# Fitting a helical minibinder to a fructose phosphotransferase

A binder for this site faces a problem of mixed chemistry. Exposed hydrocarbon, methionine and aromatic side chains lie among charged residues and stretches of loop backbone, so covering the greasy parts risks taking water from polar groups without offering them a new partner. The target is a protein-N(pi)-phosphohistidine–D-fructose phosphotransferase from Gammaproteobacteria, possibly a single domain of the protein. Every structure and every conclusion about binding here is computed rather than measured.

Target sequence: MKTNLNIVAVTACVTGVAHTYMAAEKLRKYCATYGHKIIVETQGVLGSEQHVDEEDIRNADVVIITSDINIAGAERFDVPCRLISISISDVMLNTEKLFRAIDKILNHPKGTRLDF

Starting binder sequence: GSERDEERYKEFIRRVIKGLVRRMLELVDSADDEEREEFLEFVRDLRRENVFGNEEYERLFRREARDVLEFAERLFEEARRR

Structure prediction before any mutation:
Amino acid sequence: MKTNLNIVAVTACVTGVAHTYMAAEKLRKYCATYGHKIIVETQGVLGSEQHVDEEDIRNADVVIITSDINIAGAERFDVPCRLISISISDVMLNTEKLFRAIDKILNHPKGTRLDF
Amino acid sequence: GSERDEERYKEFIRRVIKGLVRRMLELVDSADDEEREEFLEFVRDLRRENVFGNEEYERLFRREARDVLEFAERLFEEARRR
């Protein structure tokens, strides 16, 4: 398992804040375990937290979109980045899938997209 | 104004739900079954109470707490199988 990555994530849900906070906290816990830096933007019915900008994305080793809906400001991710799309349910319940996705995409250049 | 009231309700819901989620994740990793059941019952009790006195935000909070409960049940069941 690689360590010390710079990770950016965005999560959005129509049903409120619980799902986005679950994904965010799970990702933060994962990053703390492996020494990764992470910024997580949450978008929900109660508003958005921690905006991710293009510089954050450009500097990231991996970008994770974990969302049940189309995220707001999706055009930000048009800059070259390693982008993983994975469901909130998989982040919460199938962590091995997330680990494999990260390991896989790191073997590819920025601009690569993986949808799970 | 009603806009200030909305921000107070929203902030309170965010704080409570964040706390529940953090506790759930702690209990997945390191809890015995009794602590996990105490957490589940606590969340069930919160869903039955009238916390806000505002029907819209009461429904929103109860839906959020339900989502926490559903994931907690699945995560705790998975933890028991190990």
């Amino acid at each position: 398992m690689k360590t010390n990555l710079n990770i950016v994530a965005v999560t959005a849900c129509v049903t409120g804040v619980a799902h986005t906070y679950m994904a965010a906290e799970k990702l933060r816990k994962y990053c703390a375990t492996y020494g990764h830096k992470i910024i997580v933007e949450t978008q929900g019915v109660l508003g958005s937290e921690q905006h991710v900008d293009e510089e954050d994305i450009r500097n990231a080793d991996v970008v994770i979109i974990t969302s049940d809906i189309n995220i707001a400001g999706a055009e930000r991710f048009d800059v070259p980045c390693r982008l993983i799309s994975i469901s909130i349910s998989d982040v919460m319940l199938n962590t091995e899938k997330l680990f494999r996705a990260i390991d896989k995409i790191l073997n590819h250049p920025k601009g690569t997209r993986l949808d799970f | 104004g009603s806009e200030r009231d909305e921000e107070r309700y929203k902030e309170f819901i965010r704080r409570v739900i964040k706390g529940l989620v953090r506790r759930m994740l702690e209990l997945v990793d390191s809890a015995d079954d009794e602590e996990r059941e105490e957490f589940l019952e606590f969340v069930r009790d919160l869903r039955r109470e009238n916390v806000f006195g505002n029907e819209e935000y009461e429904r929103l909070f109860r839906r959020e707490a339900r989502d926490v409960l559903e994931f907690a049940e699945r995560l705790f069941e998975e933890a028991r199988r190990r």

The 82-residue binder meets the target with its first and third helices. Helix 1 runs from target L46 past Y21 and M22 to K29, while helix 3 reaches target G16 to H19 and continues to M92 and L93. Mutations always refer to the binder, and each candidate is built on the best design so far.

## The target helix from A18 to K29

The first candidate, combining L25K and E26D, loses to the starting design on predicted affinity. Binder L25 lies against target E25 and makes a backbone hydrogen bond to target K29, whereas lysine only grazes E25 despite its opposite charge. Binder D26 gives up the glutamate's faint contact with K29, and helix 3 loses some packing against target H19 and L93. The two mutations' effects cannot be separated.

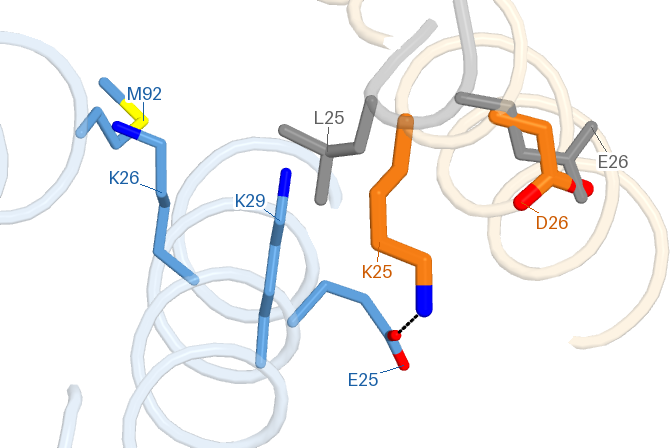
L25K and E26D beside target E25, K26, K29 and M92, with old side chains in gray, new ones in orange and target residues in blue. Only one of the repeated predictions is pictured each time, with dashes for its possible hydrogen bonds; some don't hold up in repeat predictions, and the text doesn't count them.

The sequence containing V68I is predicted to bind about as tightly as the best design so far. In helix 3, the valine only brushes target A18 and M22. Isoleucine settles against A18, and binder I17 and F71 gain contact with target Y21 and S89, respectively. The added packing brings no clear advantage, so valine stays.

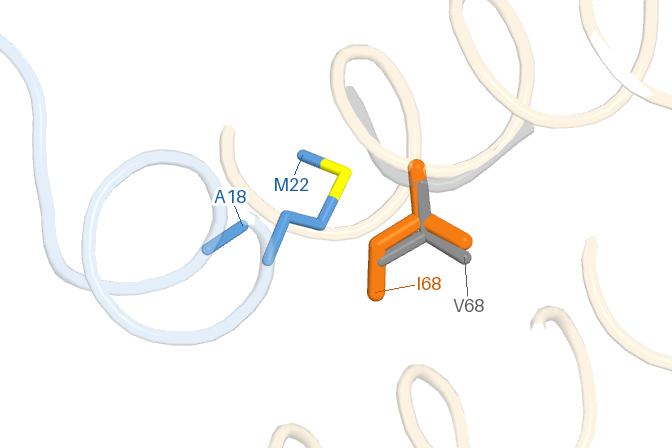
V68I with target A18 and M22.

In our computational screen, L25I leaves binding essentially unchanged. Isoleucine keeps the contact with target E25 and adds K26 and M92, but the backbone hydrogen bond to K29 disappears, as does the contact of binder I17 with target V17. Gains and losses may cancel, and leucine is retained.

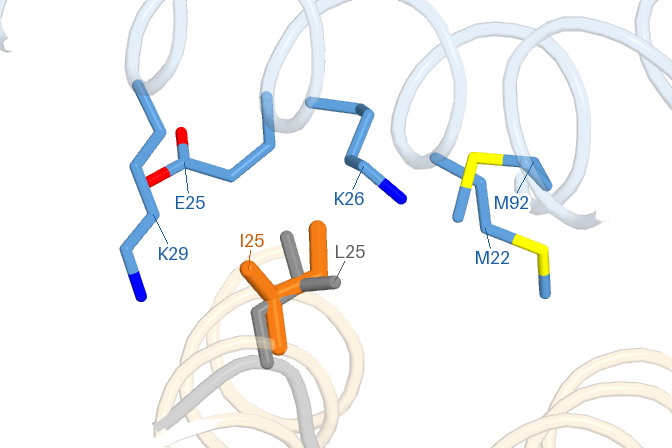
L25I among target M22, E25, K26, K29 and M92.

## Helix 3 and the margins of helix 1

After L60F and L75F together, the predicted affinity is lower. In helix 3, F60 extends the leucine's contact with target L46 to G16 and V45, while F75 meets the same target M92 and L93 as before. Binder I13, however, loses its hold on L46. A rigid ring may crowd that neighbor, although either mutation could be responsible.

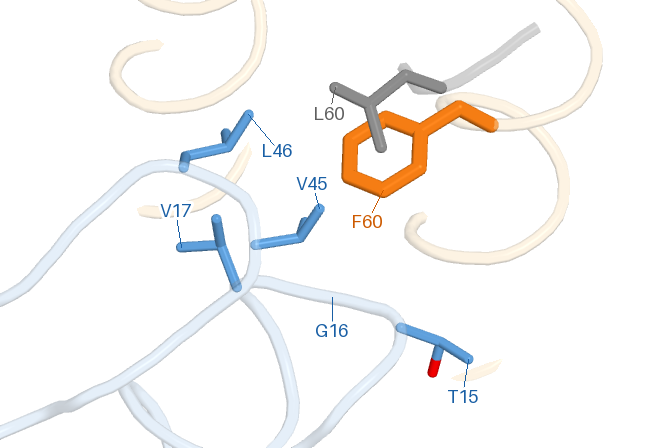
L60F with target T15, G16, V17, V45 and L46.

Against the best design so far, still the starting sequence, the V68A variant loses on predicted affinity. Alanine gives up the light contact with target A18 and M22, and binder F71 and L75 both part from target L93. Since isoleucine is tolerated here, position 68 may need enough bulk to support the seating of helix 3.

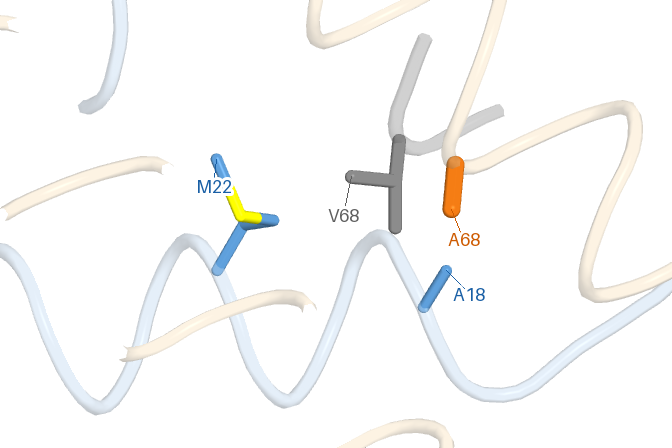
V68A with target A18 and M22.

The sequence containing K18P and V68A is expected to bind more loosely. In helix 1, proline still meets target Y21 but cannot keep the lysine's salt bridge to E49. Binder A68 brushes target A18 and M22 this time. Binder I17 gains contact with Y21, but near target L46 the R14 hydrogen bond and L60 packing both vanish. Proline tends to disrupt helices, yet V68A is unfavorable alone, so the proline's share is unknown.

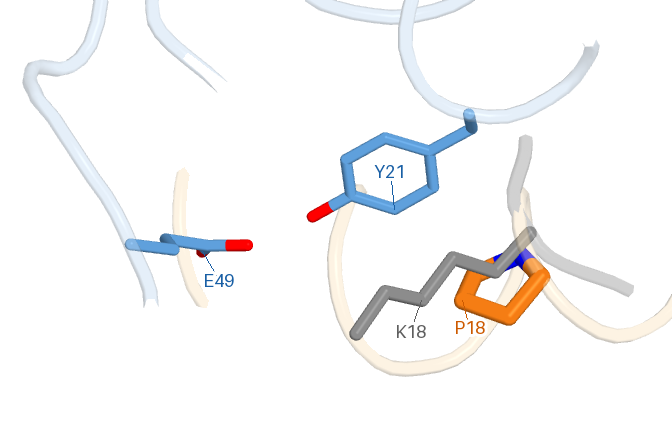
K18P with target Y21 and E49.

The computed effect of S30N on binding is negligible. Neither serine nor asparagine keeps any lasting contact with the target from this binder loop. Binder R14 loses its salt bridge to target E49, a distant change with no evident cause or cost. The starting sequence remains in place.

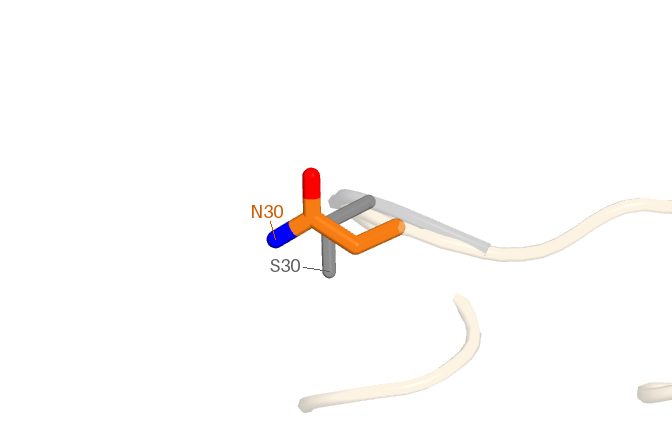
S30N, with no target residue near enough to be drawn.

## The face of helix 3 and the target E25–K29 edge

After R22K and F71I, the predicted affinity is about the same. In helix 1, the arginine's salt bridge and packing with target E25 dwindle to a glancing lysine contact. In helix 3, phenylalanine spans target H19, M22, M92 and L93, whereas isoleucine reaches only M22. The contacts do not explain why these losses cost so little, and neither mutation is kept.

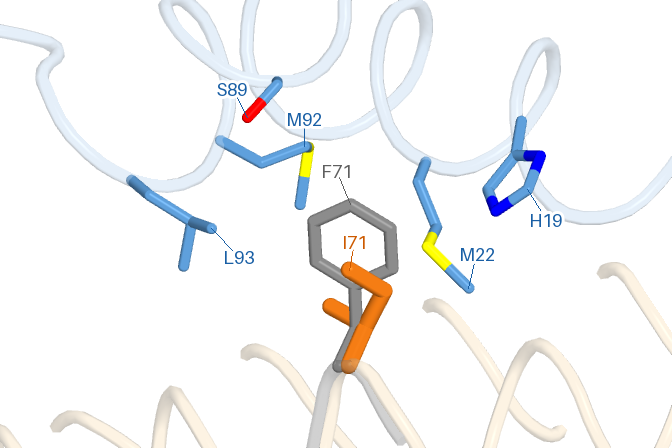
F71I with target H19, M22, S89, M92 and L93.

Against the best design so far, the variant with E26D and F71Y wins on predicted affinity. Binder D26 forms a salt bridge with target K29, which the glutamate only skims. Tyrosine preserves the ring's contacts with target H19, M22, M92 and L93 and adds a hydroxyl that may suit this partly polar patch. Neither mutation is tested alone, and D26 makes no such bridge when paired with L25K, so the credit belongs to the pair. Both are carried forward.

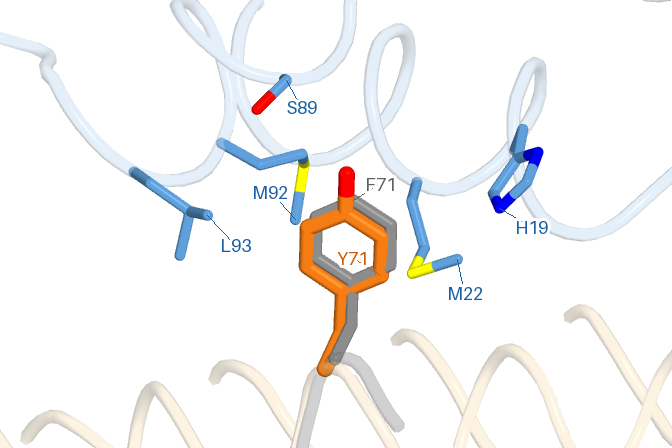
F71Y with target H19, M22, S89, M92 and L93.

The sequence containing R22K and E64K is predicted to bind far more loosely. In the best design so far, binder R22 hydrogen-bonds to target Y21 and forms a salt bridge with E25, while binder E64 rests against target G16, V17 and A18 and hydrogen-bonds to their backbone. The candidate cannot be placed reliably on the target, so its contacts cannot be described.

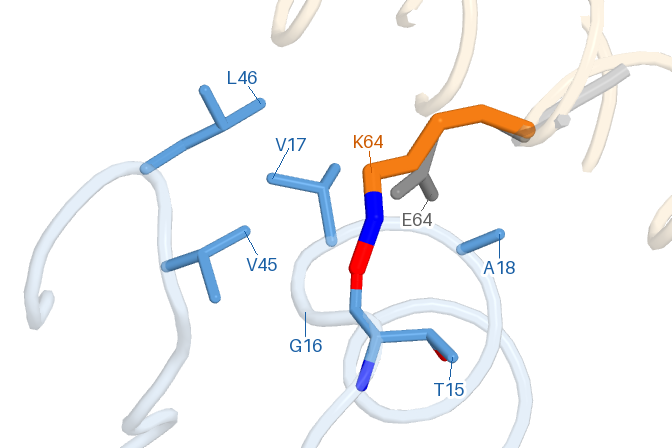
E64K with target T15, G16, V17, A18, V45 and L46.

In our computational screen, E64K alone greatly weakens binding. Again no trustworthy complex emerges, so this mutation suffices without R22K. Target G16 to A18 lie where a loop enters a helix, a place where backbone NH groups commonly lack partners. A carboxylate can accept their hydrogen bonds and complement the helix's positive end. Lysine does neither, which probably explains the loss.

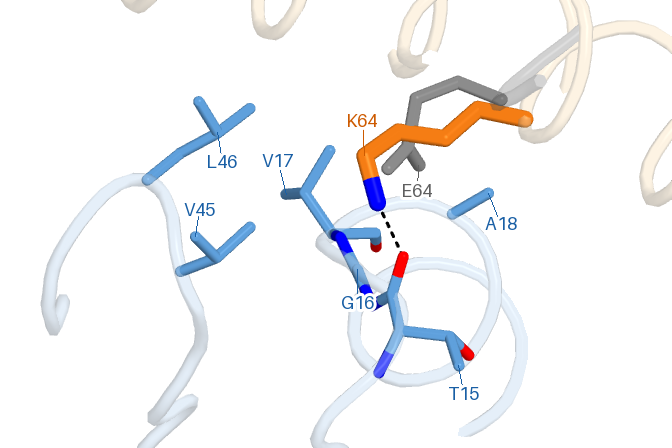
The single mutation E64K with target T15, G16, V17, A18, V45 and L46.

After D67T, the predicted affinity is higher. One turn along helix 3 from position 64, the aspartate contacts target H19, and threonine meets both H19 and A18. Its methyl group plausibly suits the alanine, and removing a charge may make the side chain easier to bury. The gain comes even though binder R22 loses its salt bridge to target E25. T67 joins D26 and Y71 in the best design so far.

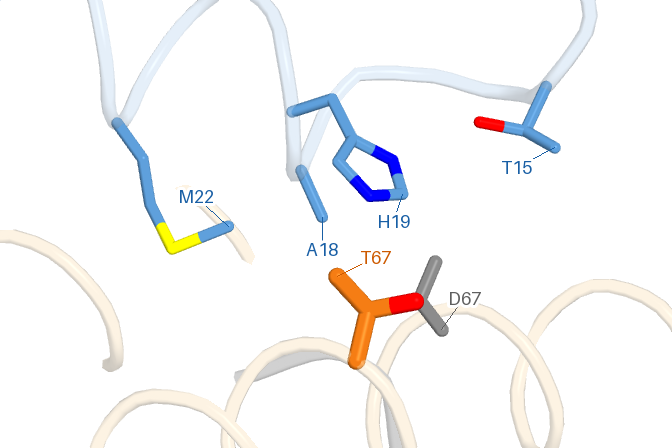
D67T with target T15, A18, H19 and M22.

## Helix 1 against target L46 and Y21

Against the best design so far, the variant with R14F and L60M ties on predicted affinity. Phenylalanine surrenders the arginine's hydrogen bond to the backbone of target L46 but spreads over G16, V17, V45 and L46. Meanwhile, binder M60 falls away from the target and binder I13 leaves L46. The ring's wider coverage may offset these losses, and the pair is set aside.

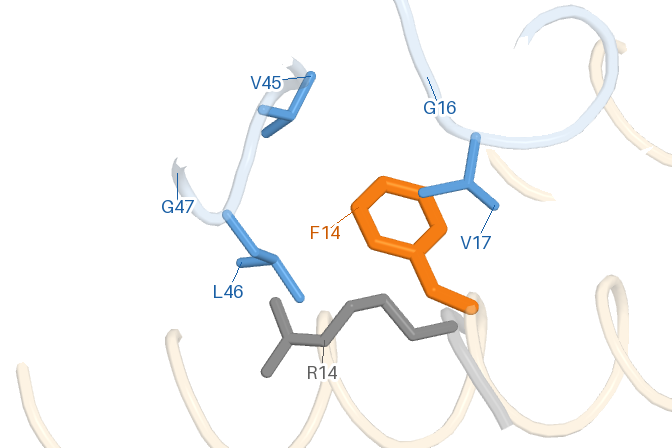
R14F with target G16, V17, V45, L46 and G47.

The sequence containing K18Q is expected to bind with much the same tightness. Glutamine stays against target Y21 and replaces the salt bridge to E49 with a hydrogen bond to E25. Binder R14 gains contact with Y21, while binder R22 trades its hydrogen bond to Y21 for a salt bridge to E25. A positive charge thus seems dispensable at position 18, though lysine is retained.

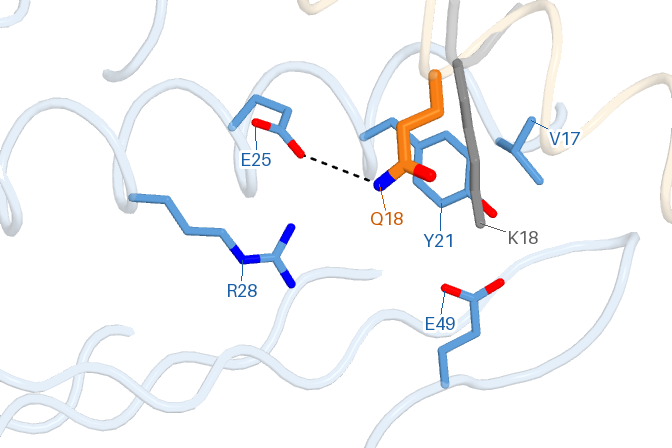
K18Q with target V17, Y21, E25, R28 and E49.

The computed effect of V21G is to weaken binding. Binder V21 nestles against target Y21 and M22, and glycine leaves only a trace of contact with M22. Binder R22 regains its salt bridge to target E25, evidently without making up the difference. Lost hydrophobic packing and glycine's poor helix propensity are both plausible causes.

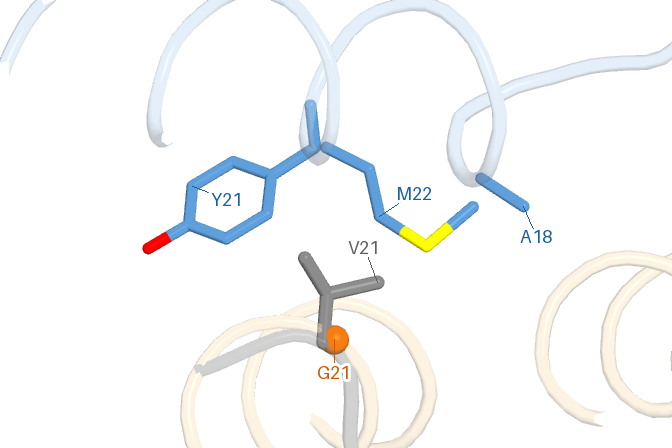
V21G with target A18, Y21 and M22.

After K18V, the predicted affinity is lower. Valine still touches target Y21, but the salt bridge to E49 goes and binder I13 separates from target L46, although binder R22 re-engages target E25. Taken with glutamine and proline, this suggests that position 18 prefers a long, helix-friendly side chain whose polar tip can reach a target glutamate.

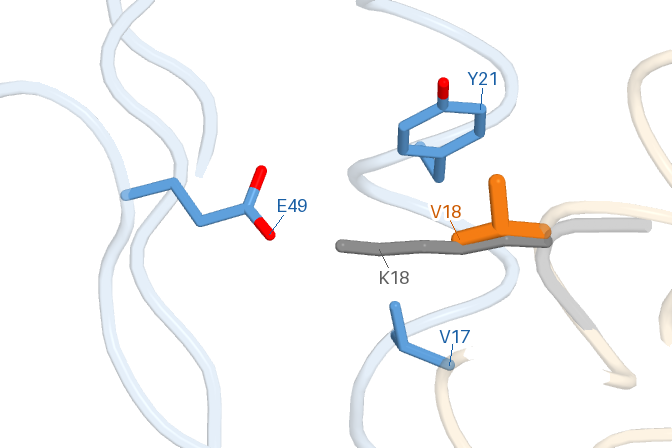
K18V with target V17, Y21 and E49.

## The target's T15 and L46 loops

Against the best design so far, the R63V variant ties on predicted affinity. In helix 3, the arginine lies along target T15, which the shorter valine scarcely reaches. Binder R22 recovers its salt bridge to target E25. The T15 contact appears to contribute little, or to be compensated, and arginine stays.

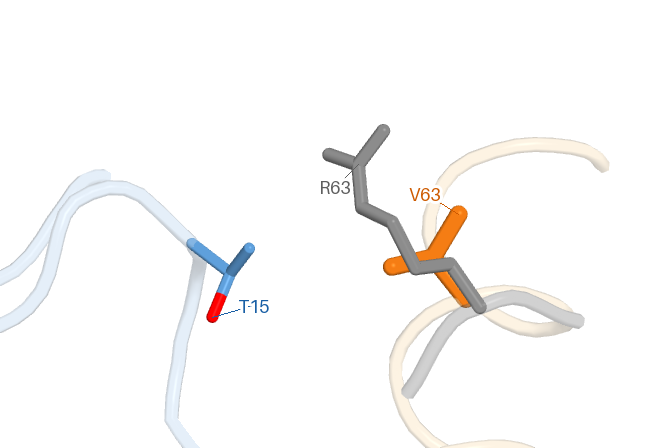
R63V with target T15.

The sequence containing E64D is predicted to bind more tightly. Aspartate keeps the hydrogen bonds to the backbone of target V17 and A18, and it fits against V17 as well as G16 and A18. Binder I17 gains contact with target Y21, and binder R22 switches from hydrogen bonding with Y21 to a salt bridge with target E25. The shorter side chain may hold the same carboxylate with less flexibility and a snugger fit. D64 is carried forward.

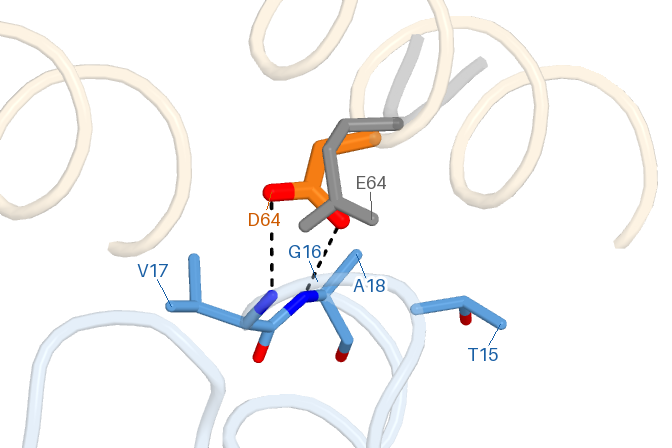
E64D with target T15, G16, V17 and A18.

In our computational screen, K10R leaves binding about where it is. Both long, basic side chains rest against target L46 from the early part of helix 1, presumably through their hydrocarbon stems. Binder R14 gains a salt bridge to target E49 without a clear benefit, so lysine is kept.

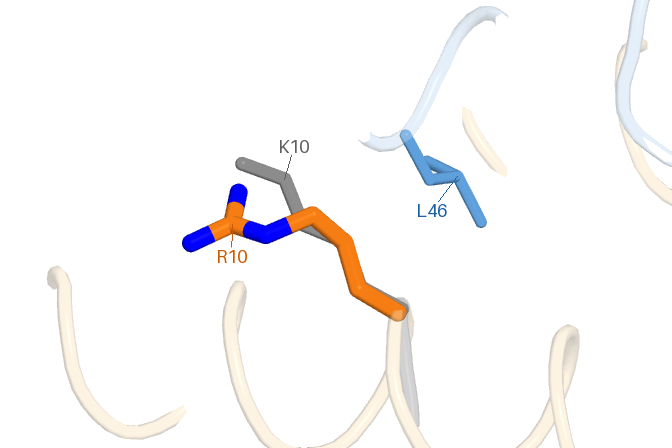
K10R with target L46.

## The whole interface

The best design overall carries E26D, E64D, D67T and F71Y. It is predicted to bind far better than the starting design, and its interface is modelled with confidence.

Final binder sequence: GSERDEERYKEFIRRVIKGLVRRMLDLVDSADDEEREEFLEFVRDLRRENVFGNEEYERLFRRDARTVLEYAERLFEEARRR

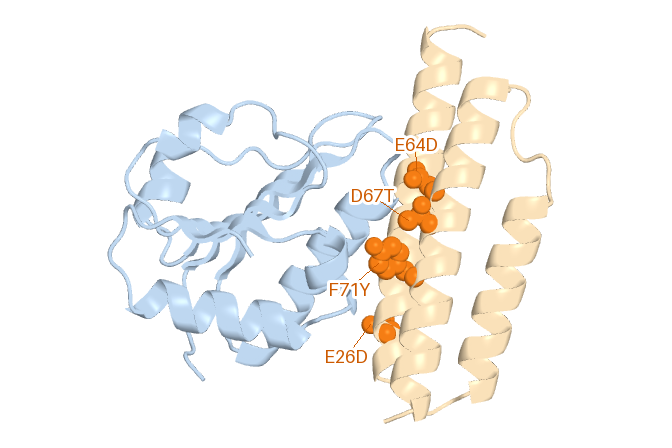
The final complex, with the target in pale blue, the binder in pale orange and the side chains that differ from the start as orange spheres.

The predictions favor, above all, a carboxylate at binder position 64 facing the backbone of target V17 and A18, with aspartate ahead of glutamate. Nearby, they favor a small, neutral threonine at 67 against target A18 and H19. Tyrosine at 71, spanning target H19, M22, M92 and L93, and aspartate at 26, opposite target K29, are supported only as a pair.

Around these polar features, the modelled interface relies on moderately sized hydrophobic side chains. Binder I13 and L60 cover target L46, I17 and V21 line the stretch from target V17 to M22, and L75 meets target M92 and L93. Positions 25 and 68 accept isoleucine in place of leucine and valine, respectively. Position 18 suits lysine or glutamine, while the substitutions tried alone at 10, 30 and 63 make little difference.

The predictions argue most strongly against lysine at 64. They also disfavor glycine at 21, alanine at 68 and valine at 18, along with the combinations L25K with E26D, L60F with L75F, and K18P with V68A. Salt bridges from binder R14 and R22 come and go without tracking predicted affinity, so they are a poorer guide than the fit of helix 3 against the target's exposed backbone.